# Side-chain changes in a minibinder designed against ribonuclease VapC

The site on the bacterial ribonuclease VapC posed a problem of mixed chemistry. Its largely helical surface combined nonpolar side chains, which favor burial, with acidic and basic ones, which give up contact with water at a cost. A 73-residue minibinder had to accommodate both. All structures and binding outcomes described here were computed rather than measured.

Target sequence: MSKAIVDTNILIRLIVQDDDLKKRACEKLLEKAKRHEVILYVLPVTILEIVWIMEKYYRLDKKSIKGFVVALLNTPDLKVEMEDVFRSAIEVYAEKNIKFADAVIAYWGMDKGLTAIYTYDERDFKRIEGLEVRKP

Starting binder sequence: MNLYDFEAESLKHYYEEVSKMDVSSEEIAEAKKLLDEALAIPDPEIRSEALSKANALLYKLKKRAEEKEKARQ

Folding the sequences together gives this model.
């Protein structure tokens, strides 16, 4: 059984309807993973990139972006590292006016037991419970 | 497939995966009810909000089942 990385371009094809052949090919890939013929991994940087693309290129609203990310996290055929971090970050991102990267930094840090942050971007981090915000 | 269809399909698969775990029969049945009720909603934004409730319960059940698994090892 092989192991492989799935990048942003593959995941985007699950929602883009401009190329039916590529969409079907990506769906077939997920079916192989469901049959345990391959183990597919989505790395943390890919989650960050896909949110950025959805925000800046596709101009999707935060609720739509949350729905897609949660759908990726719910997909049993995909192994998404740091699932709990991303579930927390995407909730705060969608419910508060916080950049996704800042939410990920906060929850990833807290997952490692780090409860204080030095930053000049105080507004975002003050909206996240459990993190002490400090200026240098 | 659009974002809302992908969300619904992924949650159906997630339900199937969680239902195979060491989970309460009563709570997994409630998750199924919430999921089925949400899937019947025609408006995709209202459906998405309803799916959120099923998702929250399924995630809770998954985490609990994972904790049981760790305690046994």

In the starting model, L3 and F6 of binder helix 1 covered a nonpolar patch that included target L14, I15, F68, A71 and L72. Binder helix 3 faced target K63, N74, E83, D84 and R87. Each candidate was made from the best design so far and compared with it.

## 1. Positions 1 and 59

The variant with M to P at position 1 and Y to F at position 59 was evaluated; the predicted effect was detrimental. Binder M1, in a loop, had made a backbone hydrogen bond to target Q17. Binder Y59, in helix 3, had hydrogen-bonded to target D84 and rested against R87. Proline restricts the backbone and phenylalanine lacks a hydroxyl, so either could have contributed, but the candidate had no reliable pose to inspect. Neither change was kept.

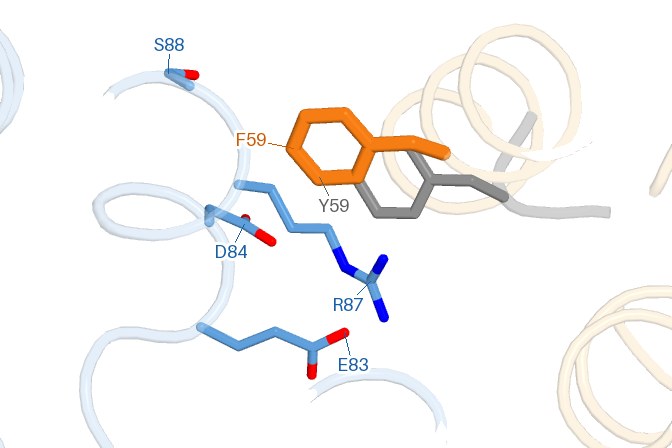
Y to F at binder position 59 near target E83, D84, R87 and S88, with the old side chain in gray, the new one in orange and target residues in blue. These views use one predicted model apiece and draw its polar contacts as dashes; the description keeps to bonds found in a majority of the models.

## 2. Position 59

Predicted binding after Y to I at position 59 was sharply reduced. Isoleucine cannot reproduce the tyrosine's hydrogen bond to target D84, and the binder could no longer be placed with confidence. At this stage the design may have depended on that bond or on the ring's contact with target R87. The starting design was retained.

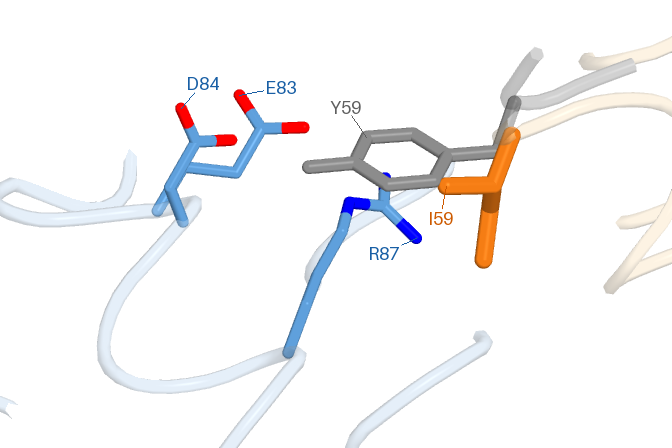
Y to I at binder position 59, with target E83, D84 and R87.

## 3. Position 11

The variant with L to E at position 11 was built from the starting design and was predicted to be neither stronger nor weaker. The leucine, in helix 1, had only grazed target N74, whereas the glutamate hydrogen-bonded to it. Such a bond may do little more than replace bonds to water. The change was not kept.

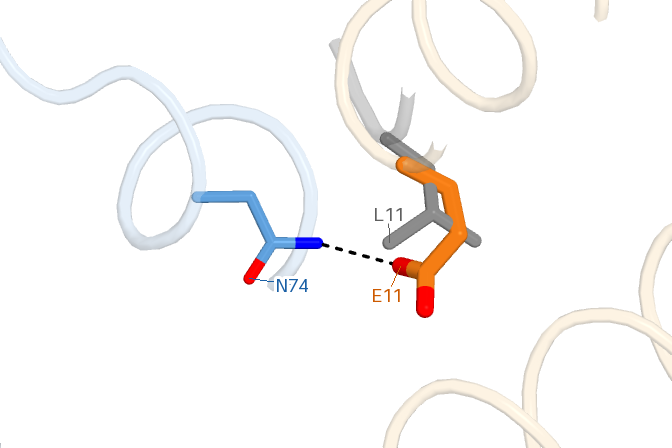
L to E at binder position 11, with target N74.

## 4. Position 14

Changing Y to R at position 14 proved inconsequential in the prediction. The tyrosine, in helix 1, had lain against target N74, while the arginine lay against P76. The binder also adopted a different pose, so the similar outcome did not show that the two side chains were interchangeable. Tyrosine was retained.

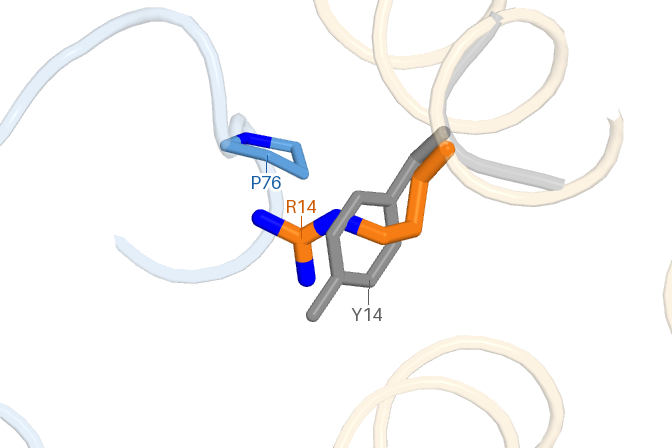
Y to R at binder position 14, with target P76 and the old binder overlaid on the new pose.

## 5. Positions 52 and 63

After S to I at position 52 and K to R at position 63, computed binding was essentially unchanged. Both positions lay in helix 3. The isoleucine, like the serine, only brushed target K66, and the arginine preserved the lysine's salt bridge to target D84. Neither change added an interaction, and neither was carried forward.

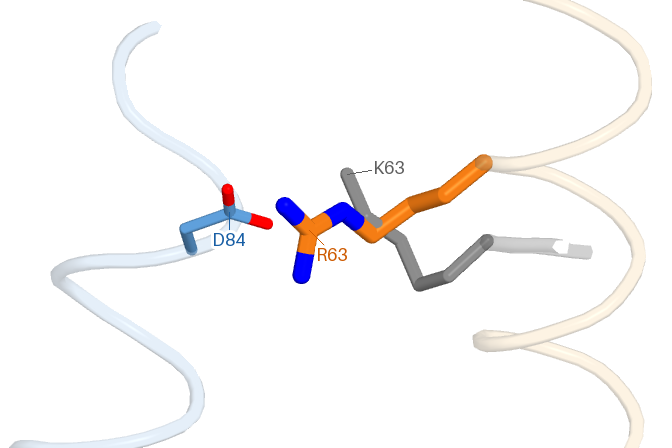
K to R at binder position 63, with target D84.

## 6. Position 7

The variant with E to D at position 7 was predicted to be a much weaker binder and was discarded. The glutamate, in helix 1, had made only marginal contact with target G67 and A71, yet the aspartate variant had no dependable pose. Those contacts did not explain so large a loss. Aspartate's lower helix propensity was one possible cause.

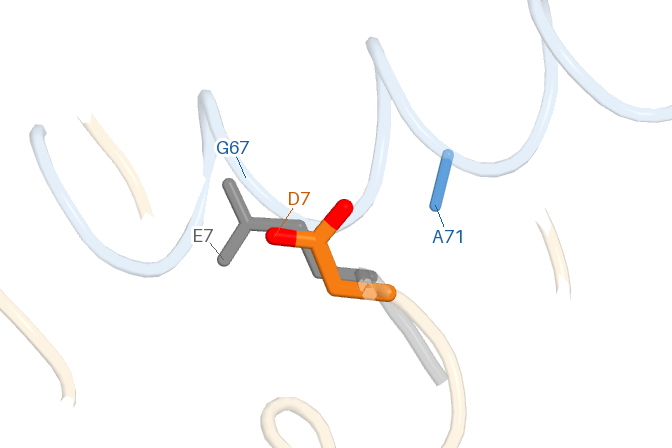
E to D at binder position 7, with target G67 and A71.

## 7. Position 62

The variant with K to R at position 62 was evaluated; the predicted effect was beneficial. In helix 3, the arginine preserved the lysine's salt bridge to target E83, although it came close to the like charge of target R87. Elsewhere, binder M1 gained a backbone hydrogen bond to target E27. The broad guanidinium group offers more hydrogen-bond donors than lysine's amine and may have suited this acidic spot better. This candidate became the best design so far.

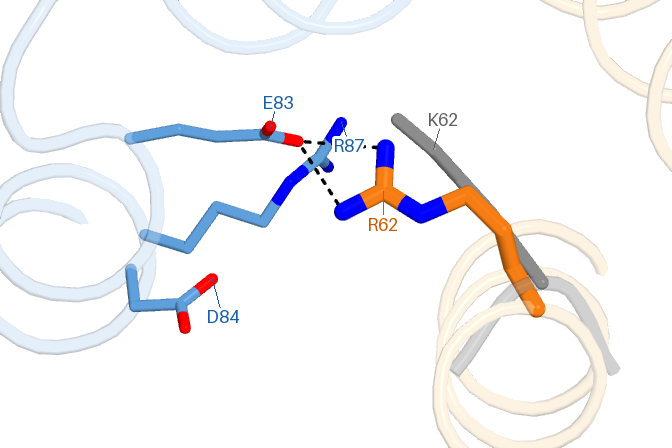
K to R at binder position 62, with target E83, D84 and R87.

## 8. Position 59

Predicted binding after Y to I at position 59, now alongside binder R62, fell steeply. The tyrosine had still been bonded to target D84 and in contact with R87, and its replacement again left the pose uncertain. The nearby arginine was evidently not enough to support the change, which was dropped.

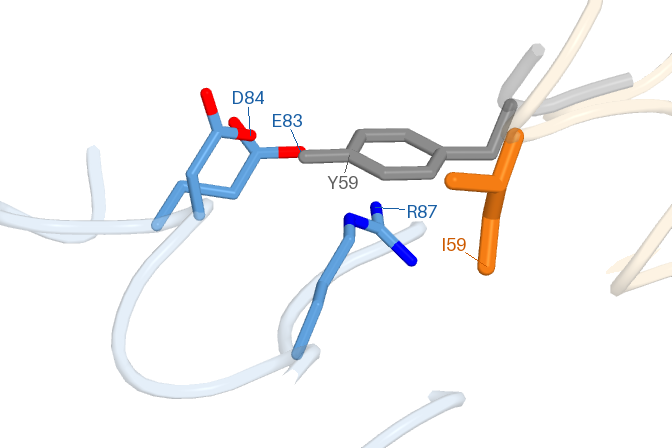
Y to I at binder position 59, with target E83, D84 and R87.

## 9. Position 49

The variant with E to W at position 49 was built from the best design so far and was predicted to be the weaker binder. The glutamate, in helix 3, had formed a salt bridge with target K63, whereas the tryptophan found no lasting contact with the target. A large neutral ring was apparently a poor substitute for an opposite charge. Glutamate was retained.

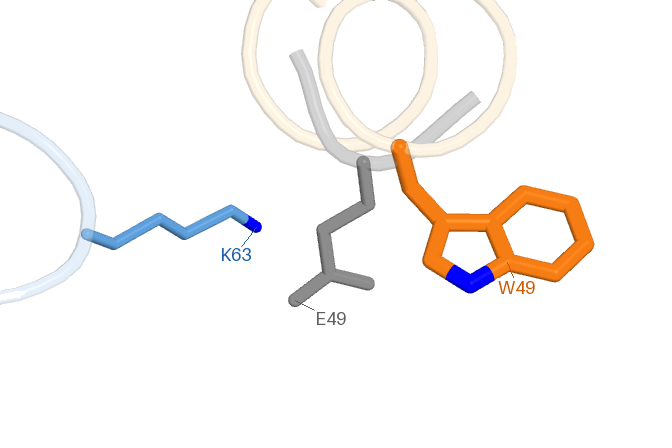
E to W at binder position 49, with target K63.

## 10. Positions 13 and 52

Combining H to G at position 13 with S to E at position 52 was beneficial in the prediction. The histidine, in helix 1, had contacted target K34 and P76, while the glycine scarcely reached P76. At position 52, the serine's hydrogen bond to target K66 in the parent model became a salt bridge. Binder F6 gained contact with target I15 and binder E49 gained packing against target K63, while binder M1 lost its bond to target E27.

The new charge pair was a plausible source of the gain, but neither change was tested alone. Both were carried forward.

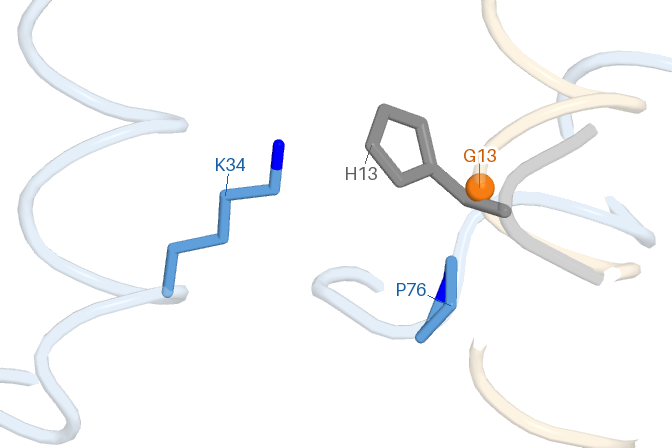
H to G at binder position 13, with target K34 and P76.

## 11. Position 62

After R to E at position 62, computed binding was reduced. The arginine's salt bridge to target E83 gave way to two neighboring negative charges. Although the reversal removed the like-charge pairing with target R87, the result suggested that complementing E83 mattered more. Arginine was retained.

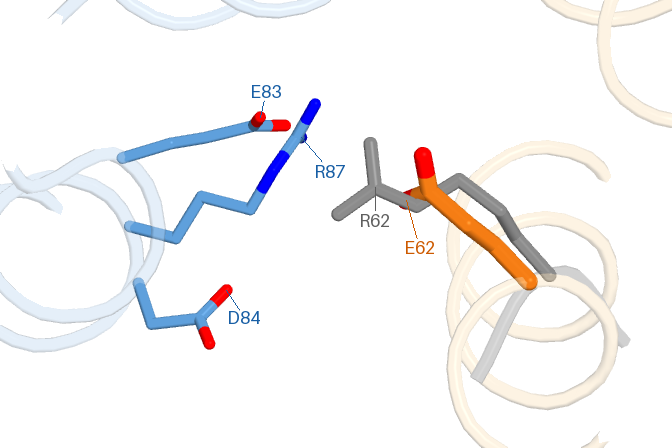
R to E at binder position 62, with target E83, D84 and R87.

## 12. Position 4

The variant with Y to H at position 4 was predicted to be the stronger binder and became the best design so far. The tyrosine, in helix 1, had just skimmed target S64, and the histidine made no persistent contact, so direct interactions did not explain the gain. Binder F6 gained target L30 and lost I15, and binder E7 settled against target G67. The smaller ring may have let helix 1 seat a little differently.

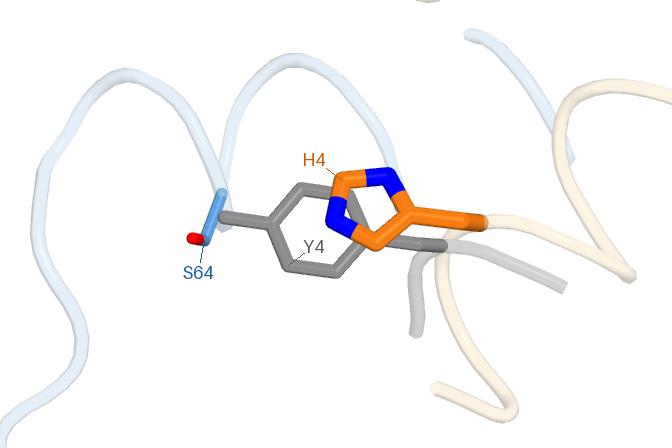
Y to H at binder position 4, with target S64.

## 13. Position 59

The variant with Y to I at position 59 was evaluated in this newer background; the predicted effect was beneficial, and the change was kept. The isoleucine stayed against target R87, whose aliphatic stem can accept nonpolar contact, but the hydrogen bond to D84 was gone. Binder K63 also lost its salt bridge to target D84. In helix 1, L3 lost target I15, while F6 regained it and left L30.

These contacts did not account for the gain. The same change had been strongly detrimental in the predictions for candidates 2 and 8, before the binder acquired H4, G13 and E52. Some or all of those residues may have made the pose less dependent on the tyrosine.

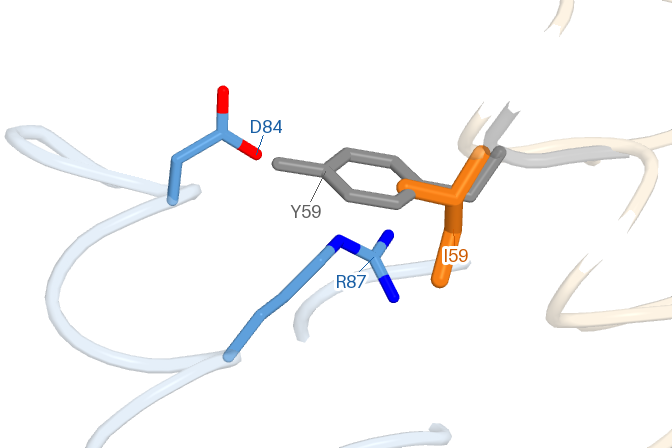
Y to I at binder position 59, with target D84 and R87.

## 14. Position 18

Predicted binding after V to I at position 18 was about the same. Neither side chain at this helix 1 position made sustained contact with the target. Binder Y14 gained a hydrogen bond to target R87 without evident benefit, and the change was not kept.

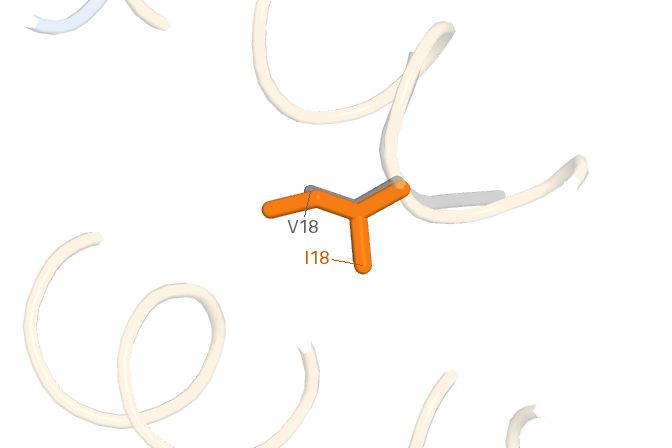
V to I at binder position 18, with no target residue close enough to be drawn.

## 15. Position 46

The variant with I to E at position 46 was built from the best design so far and was expected to bind neither more nor less strongly. This helix 3 position did not steadily engage the target with either residue, which probably explained why a new charge mattered so little. Isoleucine was retained.

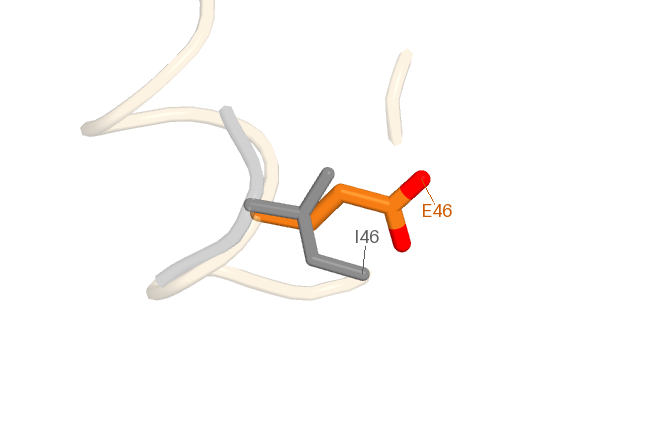
I to E at binder position 46, with no target residue close enough to be drawn.

## 16. Position 62

Changing R to N at position 62 was strongly detrimental in the prediction. By this stage the arginine formed salt bridges with both target E83 and D84. The short, neutral asparagine held on to neither, and binder F6 lost contact with target I15. Together with the lysine and glutamate results, this pointed to a need for both reach and positive charge. The change was discarded.

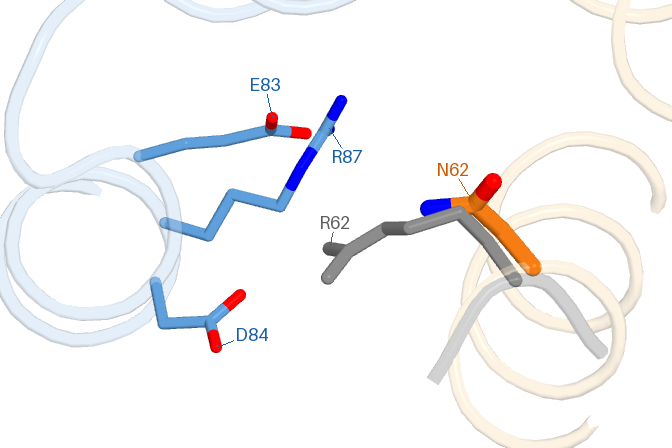
R to N at binder position 62, with target E83, D84 and R87.

## 17. Positions 2 and 14

After N to D at position 2 and Y to R at position 14, computed binding was greatly reduced. In the N-terminal loop, the asparagine had grazed target I15, and the aspartate made similarly faint contact with I15, Q17 and K23. The new arginine kept the tyrosine's contact with target N74 and bonded to the backbone of L73, but approached the positive R87. Binder K63 regained its salt bridge to target D84 as binder R62 lost its own, and binder E7 left target G67.

Charge repulsion and the disturbance of R62 were plausible causes. However, R14 alone had made little difference in an earlier background and another pose, so the loss could not be assigned to one change. Neither was kept.

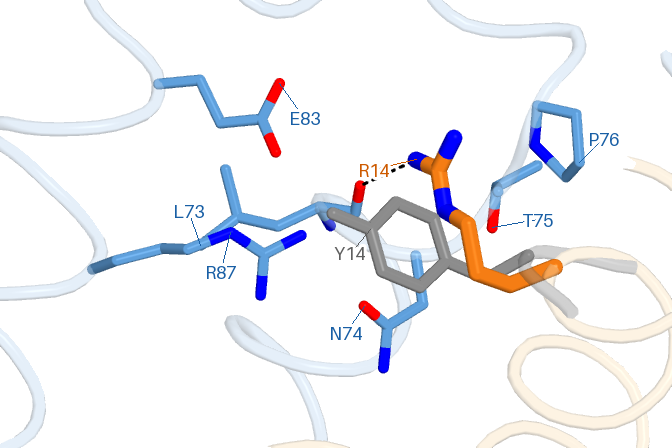
Y to R at binder position 14, with target L73, N74, T75, P76, E83 and R87.

## The final design

Candidate 13 was the best overall and was predicted to bind far better than the starting design, with a confidently modelled interface. It carried Y to H at position 4, H to G at position 13, S to E at position 52, Y to I at position 59 and K to R at position 62.

Final binder sequence: MNLHDFEAESLKGYYEEVSKMDVSSEEIAEAKKLLDEALAIPDPEIRSEALEKANALLIKLRKRAEEKEKARQ

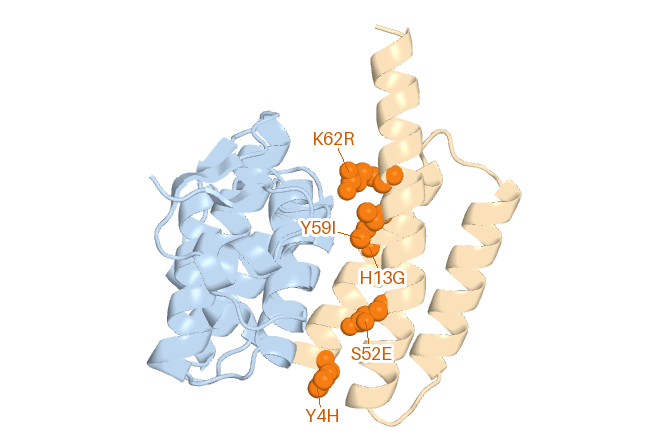
The final complex, with the target in pale blue, the binder in pale orange and side chains that differ from the start as orange spheres.

## What the predictions favored

The models placed nonpolar side chains on helix 1: binder L3 against target S64 and F68, and binder F6 against target L14, I15, F68, A71 and L72. Neither was varied, so their importance was inferred from contacts. Binder S10 and N55 supplied hydrogen bonds to the target A71 backbone and N74, respectively. Glutamate was strongly preferred to aspartate at binder position 7, and histidine was preferred to tyrosine at position 4.

On helix 3, the predictions favored complementary charges. Binder E45 and E49 paired with target K63, and binder E52 with target K66, although E52 was only tested together with G13. The clearest preference was for a long, positive side chain at binder position 62, facing target E83 and D84, with arginine the best of those tried. Isoleucine at binder position 59 suited target R87 only after other changes were in place.

The predictions argued against an acidic or short neutral residue at binder position 62, a bulky neutral replacement for E49, and the combination of D2 with R14. They offered little reward for the changes tried at binder positions 11, 18 and 46, at or beyond the edge of the interface.